Engineer: The target is a GAF and ANTAR domain-containing protein from Streptomyces cellulosae: MPRFSAGYELAAALTAAAQQLHDTVTPHSTLHAAVRLAVDLVPGADHAGISVIERSHRRAVAWTDEVVRSAEAGHTGHTQAPYWEHLWTAPVVRLEDSEVDGGGAPLAELGLRSALSLRLRADRRRLTVLTAYSRKPRAFDESATRVGRLFTAHVSLALDSATVREQLTEAMRTRDLIGQATGILMERMDMDAAEAFDSLVKASQRENIKLRDLARRIVGTHNAS

The starting design is an 89-residue minibinder: MSEEEKKKKKVEKAFRKMIKYLKEYLELLKERRRRRDDDDDDDDDDFFLSFLDDGIAAVMDLYQFLKENKKFLKDDVYKELKKDIKKLL

Structure prediction before any mutation:
């Protein structure tokens, strides 16, 4: 069933979805918003999921329903290569009919007849993929594919922004932890701040452990006393 | 303002926002190329070029989407948006 009766409604909906994705705070919340919005926006979509692929191992990270989690769970121990293996070399892969097309049997067993998979993020070892699923065969034509690609560009941007914000938050938390450890050393060892910080850095280098982990240990030991 | 004019303004606004976000997406892809250069791996170069193609594909999709919505835009606005999308390439 078409979600939009005119192209201008779809354009407005894509823009609104981009804003909703921008308003998410964490990568986790971005991923969950993305799967819900994919079902709303991609013509023909009944369900959607996001998974991470490392080599031949697939792991579901967001889904609209349990059928999708089942479809995207586990490993690639099947005798046929999964249809999404082409995503390492292509931005979009379509499964036209799971009952006929090679690699589709696991989806057919779940009542999922067609799929549109789009890569969101990739590096040499890892793909992040958004997949829209339909219970009808051949549900994703060229128009649906274009909508999917435009949508996933927005998801990729939002996910990167959320990831950078999360990394910044962790960096600030790390700086706070190091500051706490420095303060403990200043008190216990009768050092000024520069001496205490230098001592932490030198200990981190000597023991070949991250400065953050050393600081965490110092703070943790202090709090337990 | 007439109902028809309101619809055309809504479509114009949506496309301007989509162009803005797509420009940011293309910059993200270029930035990912710069960060990967620190690892200096030949396989990374091939993989990175494949992702630049994703950005070009998205621009082409937006251009096609604009053409499909031409009737919902004033002629001068359509021509301006068309030019703006082409600049992204």
């Amino acid at each position: 069933m078409p979600r939009f009766s005119a192209g201008y409604e779809l354009a407005a909906a894509l823009t609104a979805a981009a804003q909703q994705l921008h308003d998410t705070v964490t990568p986790h919340s971005t991923l969950h918003a993305a799967v819900r919005l994919a079902v709303d926006l991609v013509p023909g979509a009944d369900h959607a999921g996001i998974s991470v692929i490392e080599r031949s191992h697939r792991r579901a990270v967001a889904w609209t329903d349990e059928v999708v989690r089942s479809a995207e769970a586990g490993h690639t121990g099947h005798t046929q290569a999964p249809y999404w293996e082409h995503l390492w070399t292509a931005p979009v892969v379509r499964l036209e009919d799971s009952e006929v097309d090679g690699g589709g049997a696991p989806l057919a067993e779940l009542g999922l007849r067609s799929a549109l998979s789009l890569r969101l993020r990739a590096d040499r070892r890892r793909l992040t993929v958004l997949t829209a699923y339909s219970r009808k065969p051949r549900a994703f034509d060229e128009s649906a594919t274009r909508v999917g690609r435009l949508f996933t560009a927005h998801v990729s941007l939002a996910l990167d922004s959320a990831t950078v914000r999360e990394q910044l938050t962790e960096a600030m938390r790390t700086r706070d932890l190091i500051g706490q450890a420095t303060g403990i050393l200043m008190e216990r060892m009768d050092m000024d701040a520069a001496e205490a910080f230098d001592s932490l850095v030198k200990a981190s280098q000597r023991e070949n452990i991250k400065l953050r982990d050393l600081a965490r240990r110092i703070v943790g030991t202090h709090n337990a006393s | 303002m007439s109902e028809e004019e309101k619809k055309k303004k809504k479509v114009e606004k949506a496309f301007r926002k989509m162009i803005k976000y797509l420009k940011e997406y293309l910059e993200l892809l270029k930035e990912r190329r710069r960060r990967r250069d620190d690892d200096d791996d030949d396989d990374d170069d091939d993989f990175f070029l494949s992702f630049l193609d994703d950005g070009i594909a998205a621009v082409m999709d937006l251009y096609q989407f604009l053409k499909e919505n031409k009737k919902f835009l004033k002629d001068d606005v359509y021509k301006e948006l068309k030019k703006d999308i082409k600049k992204l390439l």

How does it sit?

Analyst: Every structure and change in binding here is a computed prediction, not a measurement. The binder's first helix runs from target Tyr8, past Ala11 and Thr15, to Ala153, Leu157 and Asp160. Its second helix returns from the target's Arg124 loop, past Arg119, Arg149 and Arg146, which meet acidic binder side chains. Binder Met18 and Phe65 share a hydrophobic patch around target Ala11 and Leu14.

Engineer: With that as the baseline, what does F51Y+D61Y do to the binder?

Analyst: The mutant is predicted to bind worse. In the baseline's second helix, Phe51 rests on target Ala122, while Asp61 pairs with target Arg149 and touches Arg146 and Leu150. The mutant cannot be placed reliably, so its contacts are unknown and neither tyrosine can be singled out.

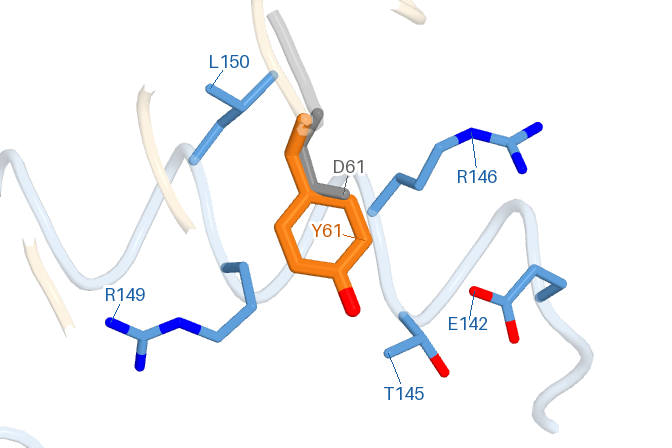
D61Y near target Arg146, Arg149 and Leu150, with the old side chain gray, the new one orange and target residues blue. Throughout, dashed lines are the polar contacts of just the one model drawn; the text goes by what most predictions agree on, which may be fewer bonds.

Engineer: What about Y25I+D61Y+L62I?

Analyst: Predicted binding is greatly reduced, again without a trustworthy pose. Originally, binder Tyr25 lies against target Ala153 and Ser156, and binder Leu62 against target Leu150. Isoleucine branches close to the backbone and may fit these helical sites poorly, but the three effects cannot be separated.

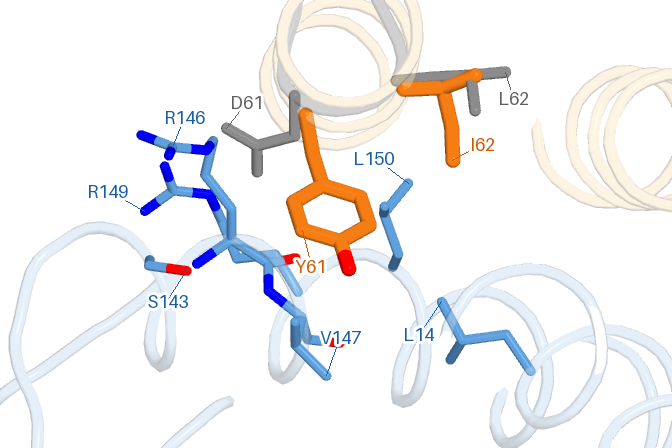
D61Y and L62I overlaid on the baseline pose, near target Leu14, Arg146, Arg149 and Leu150.

Engineer: And Y25L+R36Y, both in the first helix?

Analyst: This mutant is predicted to bind more weakly. Binder Leu25 keeps target Ala153 but trades Ser156 for Leu157, and binder Tyr36 loses the arginine's glancing touch on target Arg124. Binder Leu28 also leaves target Leu157, and binder Ser50 loses a backbone hydrogen bond to target Arg119. The cost may therefore be spread across the interface.

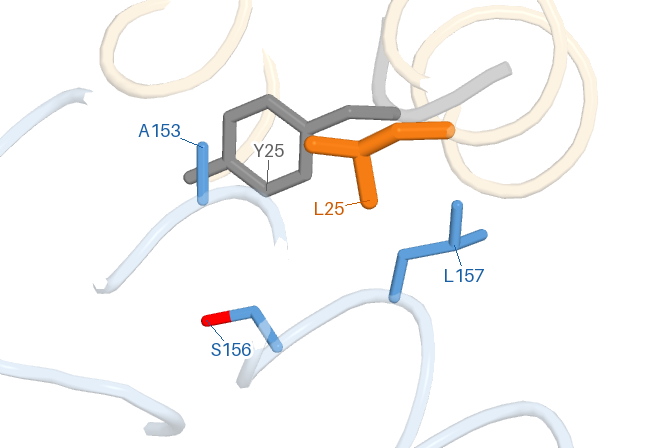
Y25L beside target Ala153, Ser156 and Leu157.

Engineer: What happens with D41N, in the connecting loop?

Analyst: Predicted binding is essentially unchanged, so the baseline stays. Binder Asp41 forms a salt bridge with target Arg124, which the neutral asparagine only grazes. That charge pair apparently adds little.

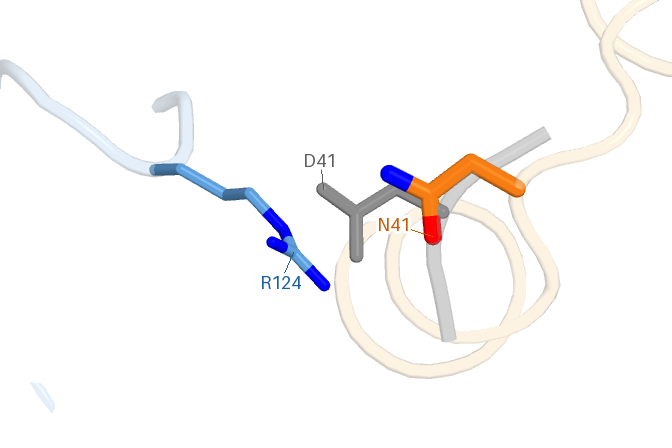
D41N beside target Arg124.

Engineer: And F47Y, early in the second helix?

Analyst: It is predicted to bind about as well, and is not kept. Binder Phe47 contacts target Ala122 and Asp123. Tyrosine keeps Asp123 and exchanges Ala122 for Trp88 and Arg124, seemingly an even trade.

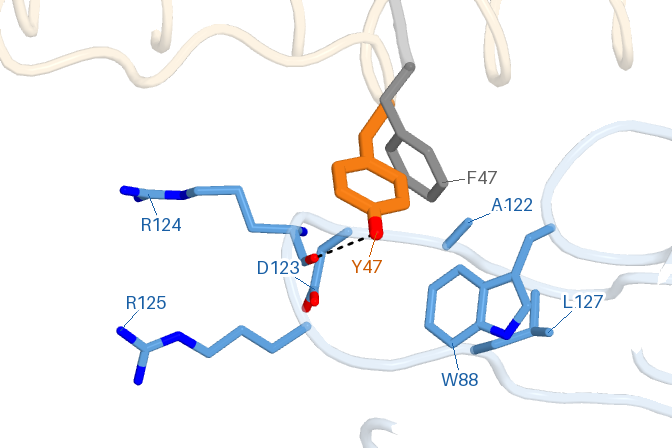
F47Y among target Trp88, Ala122, Asp123 and Arg124.

Engineer: How does M18A+Y25F+E68N fare?

Analyst: It is predicted to bind worse, and its placement is uncertain. The edits trim the methionine covering target Ala11 and Leu14, remove the hydroxyl from the ring beside target Ala153 and Ser156, and neutralize the partner of target Arg146. Any of these could contribute.

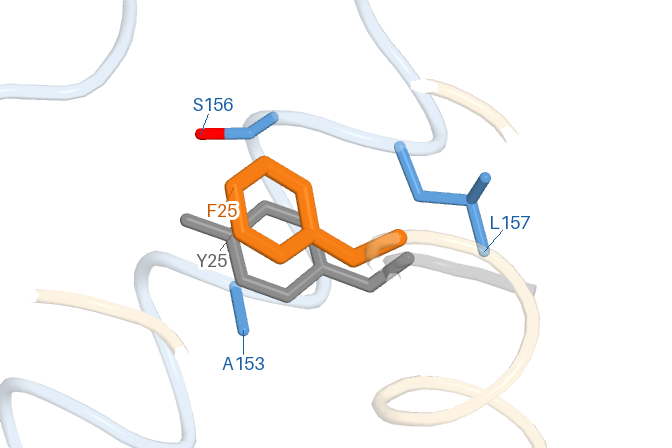
Y25F overlaid on the baseline pose, with target Ala153, Ser156 and Leu157.

Engineer: What does F47M do?

Analyst: It leaves predicted binding about level, and Phe47 stays. The flexible methionine retains target Ala122 and Asp123 and adds Trp88 and Arg124. Touching more residues does not necessarily make a better design.

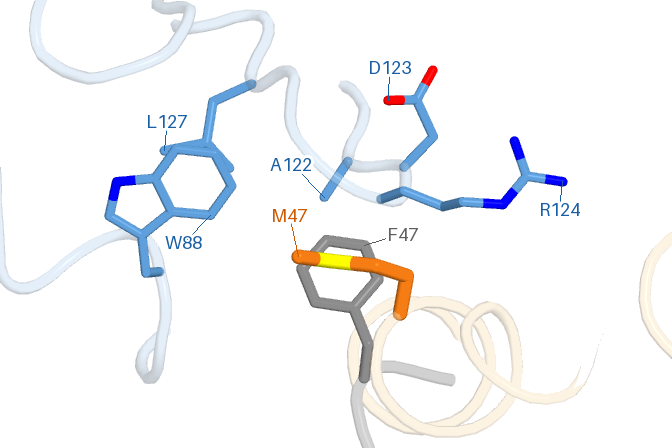
F47M among target Trp88, Ala122, Asp123 and Arg124.

Engineer: And D61E alone?

Analyst: Predicted binding is reduced. The longer glutamate forms salt bridges with both target Arg146 and Arg149, where aspartate bridged only Arg149. However, binder Ser50 loses its hydrogen bonds to target Arg119, and target Leu157 passes from binder Leu28 to Tyr25. The extra length may shift the binder enough to outweigh the local gain.

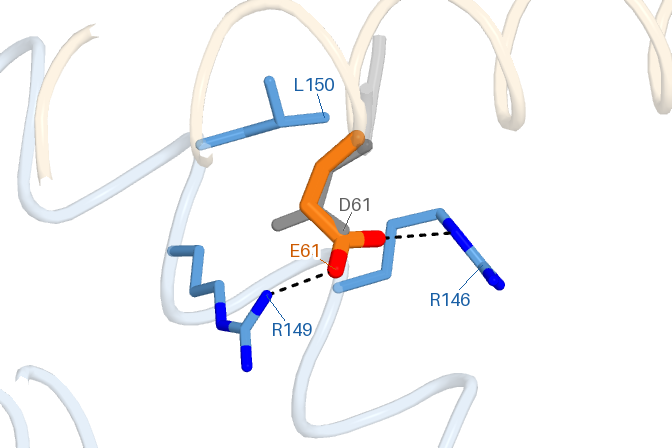
D61E facing target Arg146, Arg149 and Leu150.

Engineer: What about Y25M+R32Q?

Analyst: The mutant is predicted to bind far more weakly, with no dependable pose to explain why. It gives up the ring on target Ala153 and Ser156, along with binder Arg32, which pairs with target Asp160 despite sitting near the like-charged target Arg121. Every mutant replacing binder Tyr25 has lost ground, though always with other edits present.

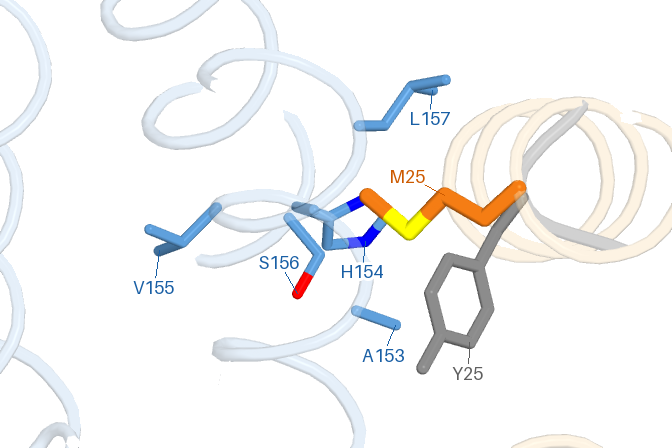
Y25M overlaid on the baseline pose, near target Ala153, Ser156 and Leu157.

Engineer: And L22Y, in the first helix?

Analyst: This one is predicted to bind more tightly and becomes the baseline. Binder Leu22 has no lasting contact with the target. Tyrosine reaches target Ala153 and His154 and hydrogen-bonds to the backbone of Leu150, so its ring probably fills unused space while its hydroxyl anchors it. Binder Asp39 also gains a salt bridge with target Arg124.

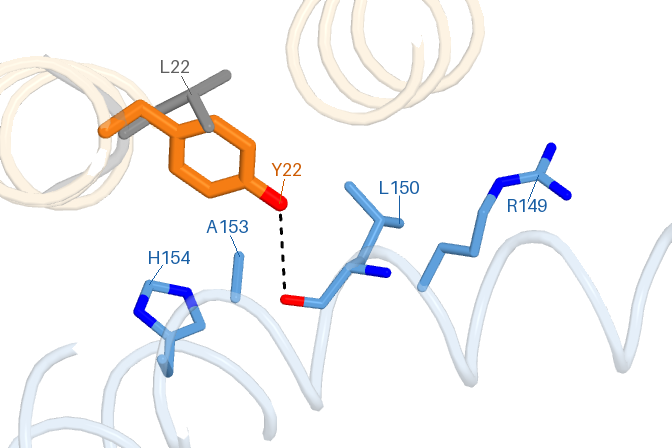
L22Y beside target Leu150, Ala153 and His154.

Engineer: With Tyr22 in place, what does D43E do?

Analyst: There is no real change in predicted binding, so the edit is dropped. In this baseline, binder Asp43, at the start of the second helix, has no stable partner, and glutamate merely brushes target Arg124. Elsewhere, small packing changes appear to have little net effect.

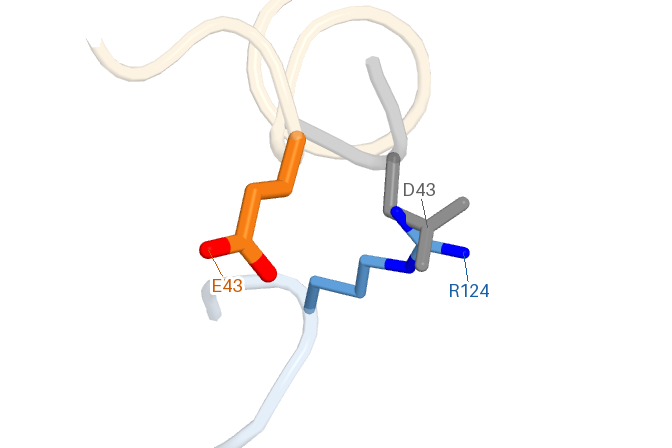
D43E near target Arg124, with the baseline binder overlaid on the mutant's pose.

Engineer: How about L28M+F51E, one in each helix?

Analyst: Predicted binding is improved, and both edits join the baseline. Binder Leu28 touches only target Asp160 at this stage, whereas methionine also reaches Ser156 and Leu157. Binder Phe51 hardly meets target Ala122, but glutamate sits against it and hydrogen-bonds to its backbone, which a phenyl ring cannot do. Binder Tyr22 also settles against target Leu150. Either edit, or both, could be responsible.

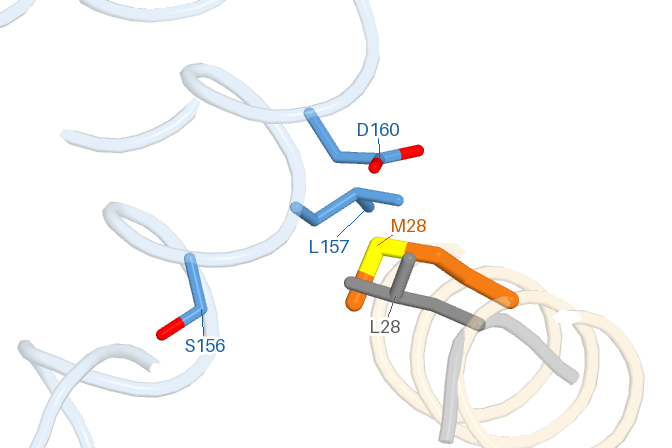
L28M beside target Ser156, Leu157 and Asp160.

Engineer: What comes of K7R+N69L?

Analyst: The mutant is predicted to bind much like the baseline and is set aside. Binder Arg7, like lysine, contacts and hydrogen-bonds to target Tyr8. At the end of the second helix, binder Leu69 keeps target Gly7 and replaces asparagine's hydrogen bond to the Tyr8 backbone with packing, which may compensate.

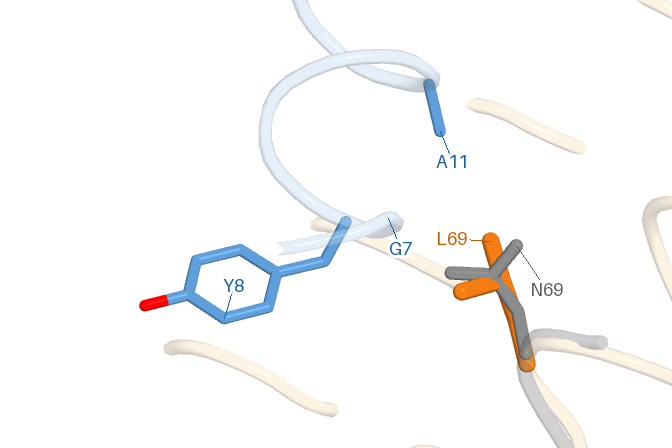
N69L near target Gly7, Tyr8 and Ala11.

Engineer: And K7R+A14S+F72Y?

Analyst: It is predicted to bind better, and all three edits carry forward. The contacts do not explain the gain. Binder Ser14, in the first helix, keeps alanine's contact with target Ala11 and its backbone hydrogen bond to target Thr15. Binder Tyr72, in a loop, lies on target Tyr8 as phenylalanine did, while binder Arg7 touches that ring without lysine's hydrogen bond.

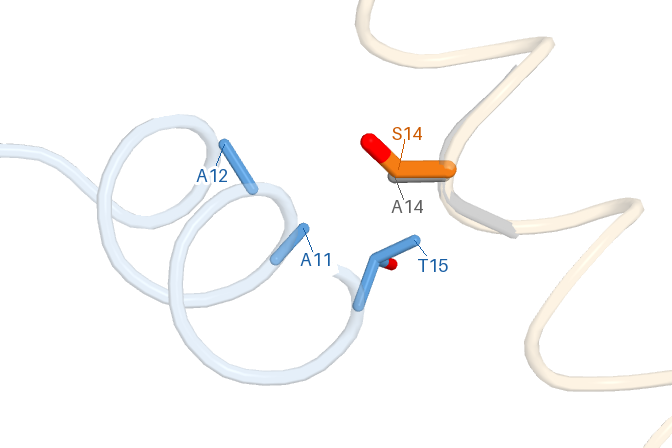
A14S beside target Ala11, Ala12 and Thr15.

Engineer: What about R7K+Y21R+D61L?

Analyst: Predicted binding is roughly unchanged, and the baseline holds. Binder Lys7 regains the hydrogen bond to target Tyr8. Binder Arg21 keeps target His22, His154 and Leu157 but loses Ala18 and the hydrogen bond to Gln19. Binder Leu61 still touches target Arg146 and Arg149, without the salt bridge or the Leu150 contact. That bridge thus seems dispensable in this combination.

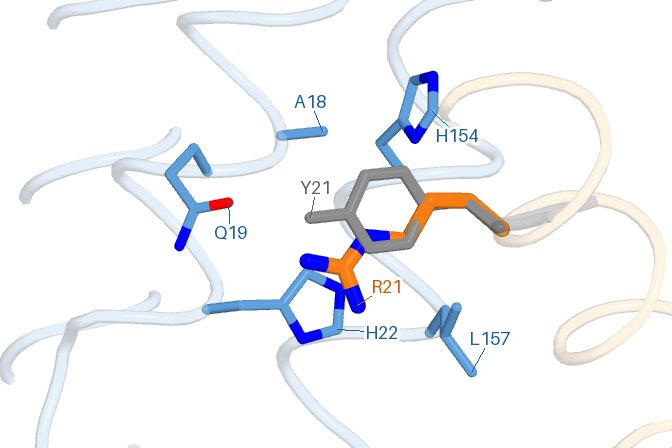
Y21R among target Ala18, Gln19, His22, His154 and Leu157.

Engineer: And D44L+N69L, at opposite ends of the second helix?

Analyst: The mutant is predicted to bind about equally well and is not adopted. Binder Leu44 stays against target Arg124 without aspartate's salt bridge, and binder Leu69 again swaps a hydrogen bond for packing on target Tyr8. Nonpolar contact seems an adequate substitute here.

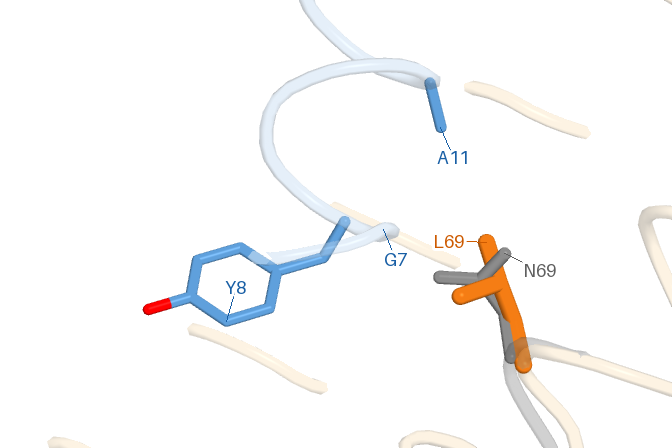
N69L beside target Gly7, Tyr8 and Ala11.

Engineer: Which design comes out best overall?

Analyst: The one carrying K7R+A14S+L22Y+L28M+F51E+F72Y, which has a confidently modelled interface and is predicted to bind far better than the start: MSEEEKRKKKVEKSFRKMIKYYKEYLEMLKERRRRRDDDDDDDDDDFFLSELDDGIAAVMDLYQFLKENKKYLKDDVYKELKKDIKKLL

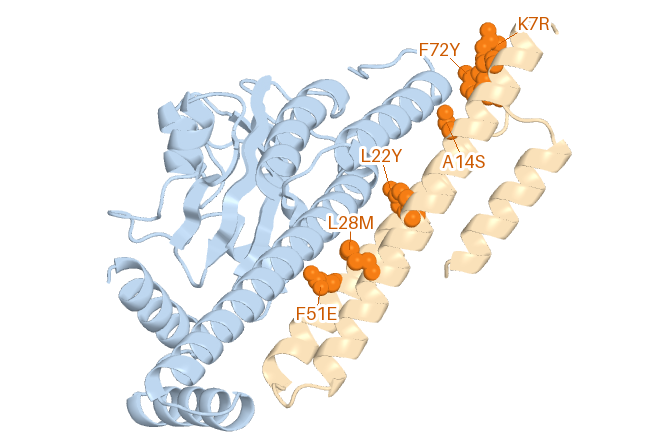
The whole final complex, with the target pale blue, the binder pale orange and side chains that differ from the start as orange spheres.

Engineer: So what does this target want from a binder?

Analyst: The predictions favor large side chains along the target helix from Leu150 to Asp160. Binder Tyr22, which combines ring packing with a hydrogen bond to the target backbone, is the only edit to help on its own. Around it, the favored binder has Tyr21, Tyr25, a flexible Met28, and Arg32 opposite target Asp160.

Elsewhere, the models favor hydrophobic binder Met18 and Phe65 over target Ala11 and Leu14, a small residue at binder position 14, and a long basic side chain at 7 and an aromatic at 72 around target Tyr8. Binder Glu51 offers an acceptor to the backbone of target Ala122. These preferences rest on contacts and combined edits, so they are less certain.

The predictions argue against replacing binder Tyr25 or putting glutamate or tyrosine at position 61, though only the glutamate is tested alone. They give little reason to chase salt bridges to the target's arginines: removing one at binder position 41, 44 or 61 is tolerated in these mutants, while adding one through Glu61 comes with weaker predicted binding.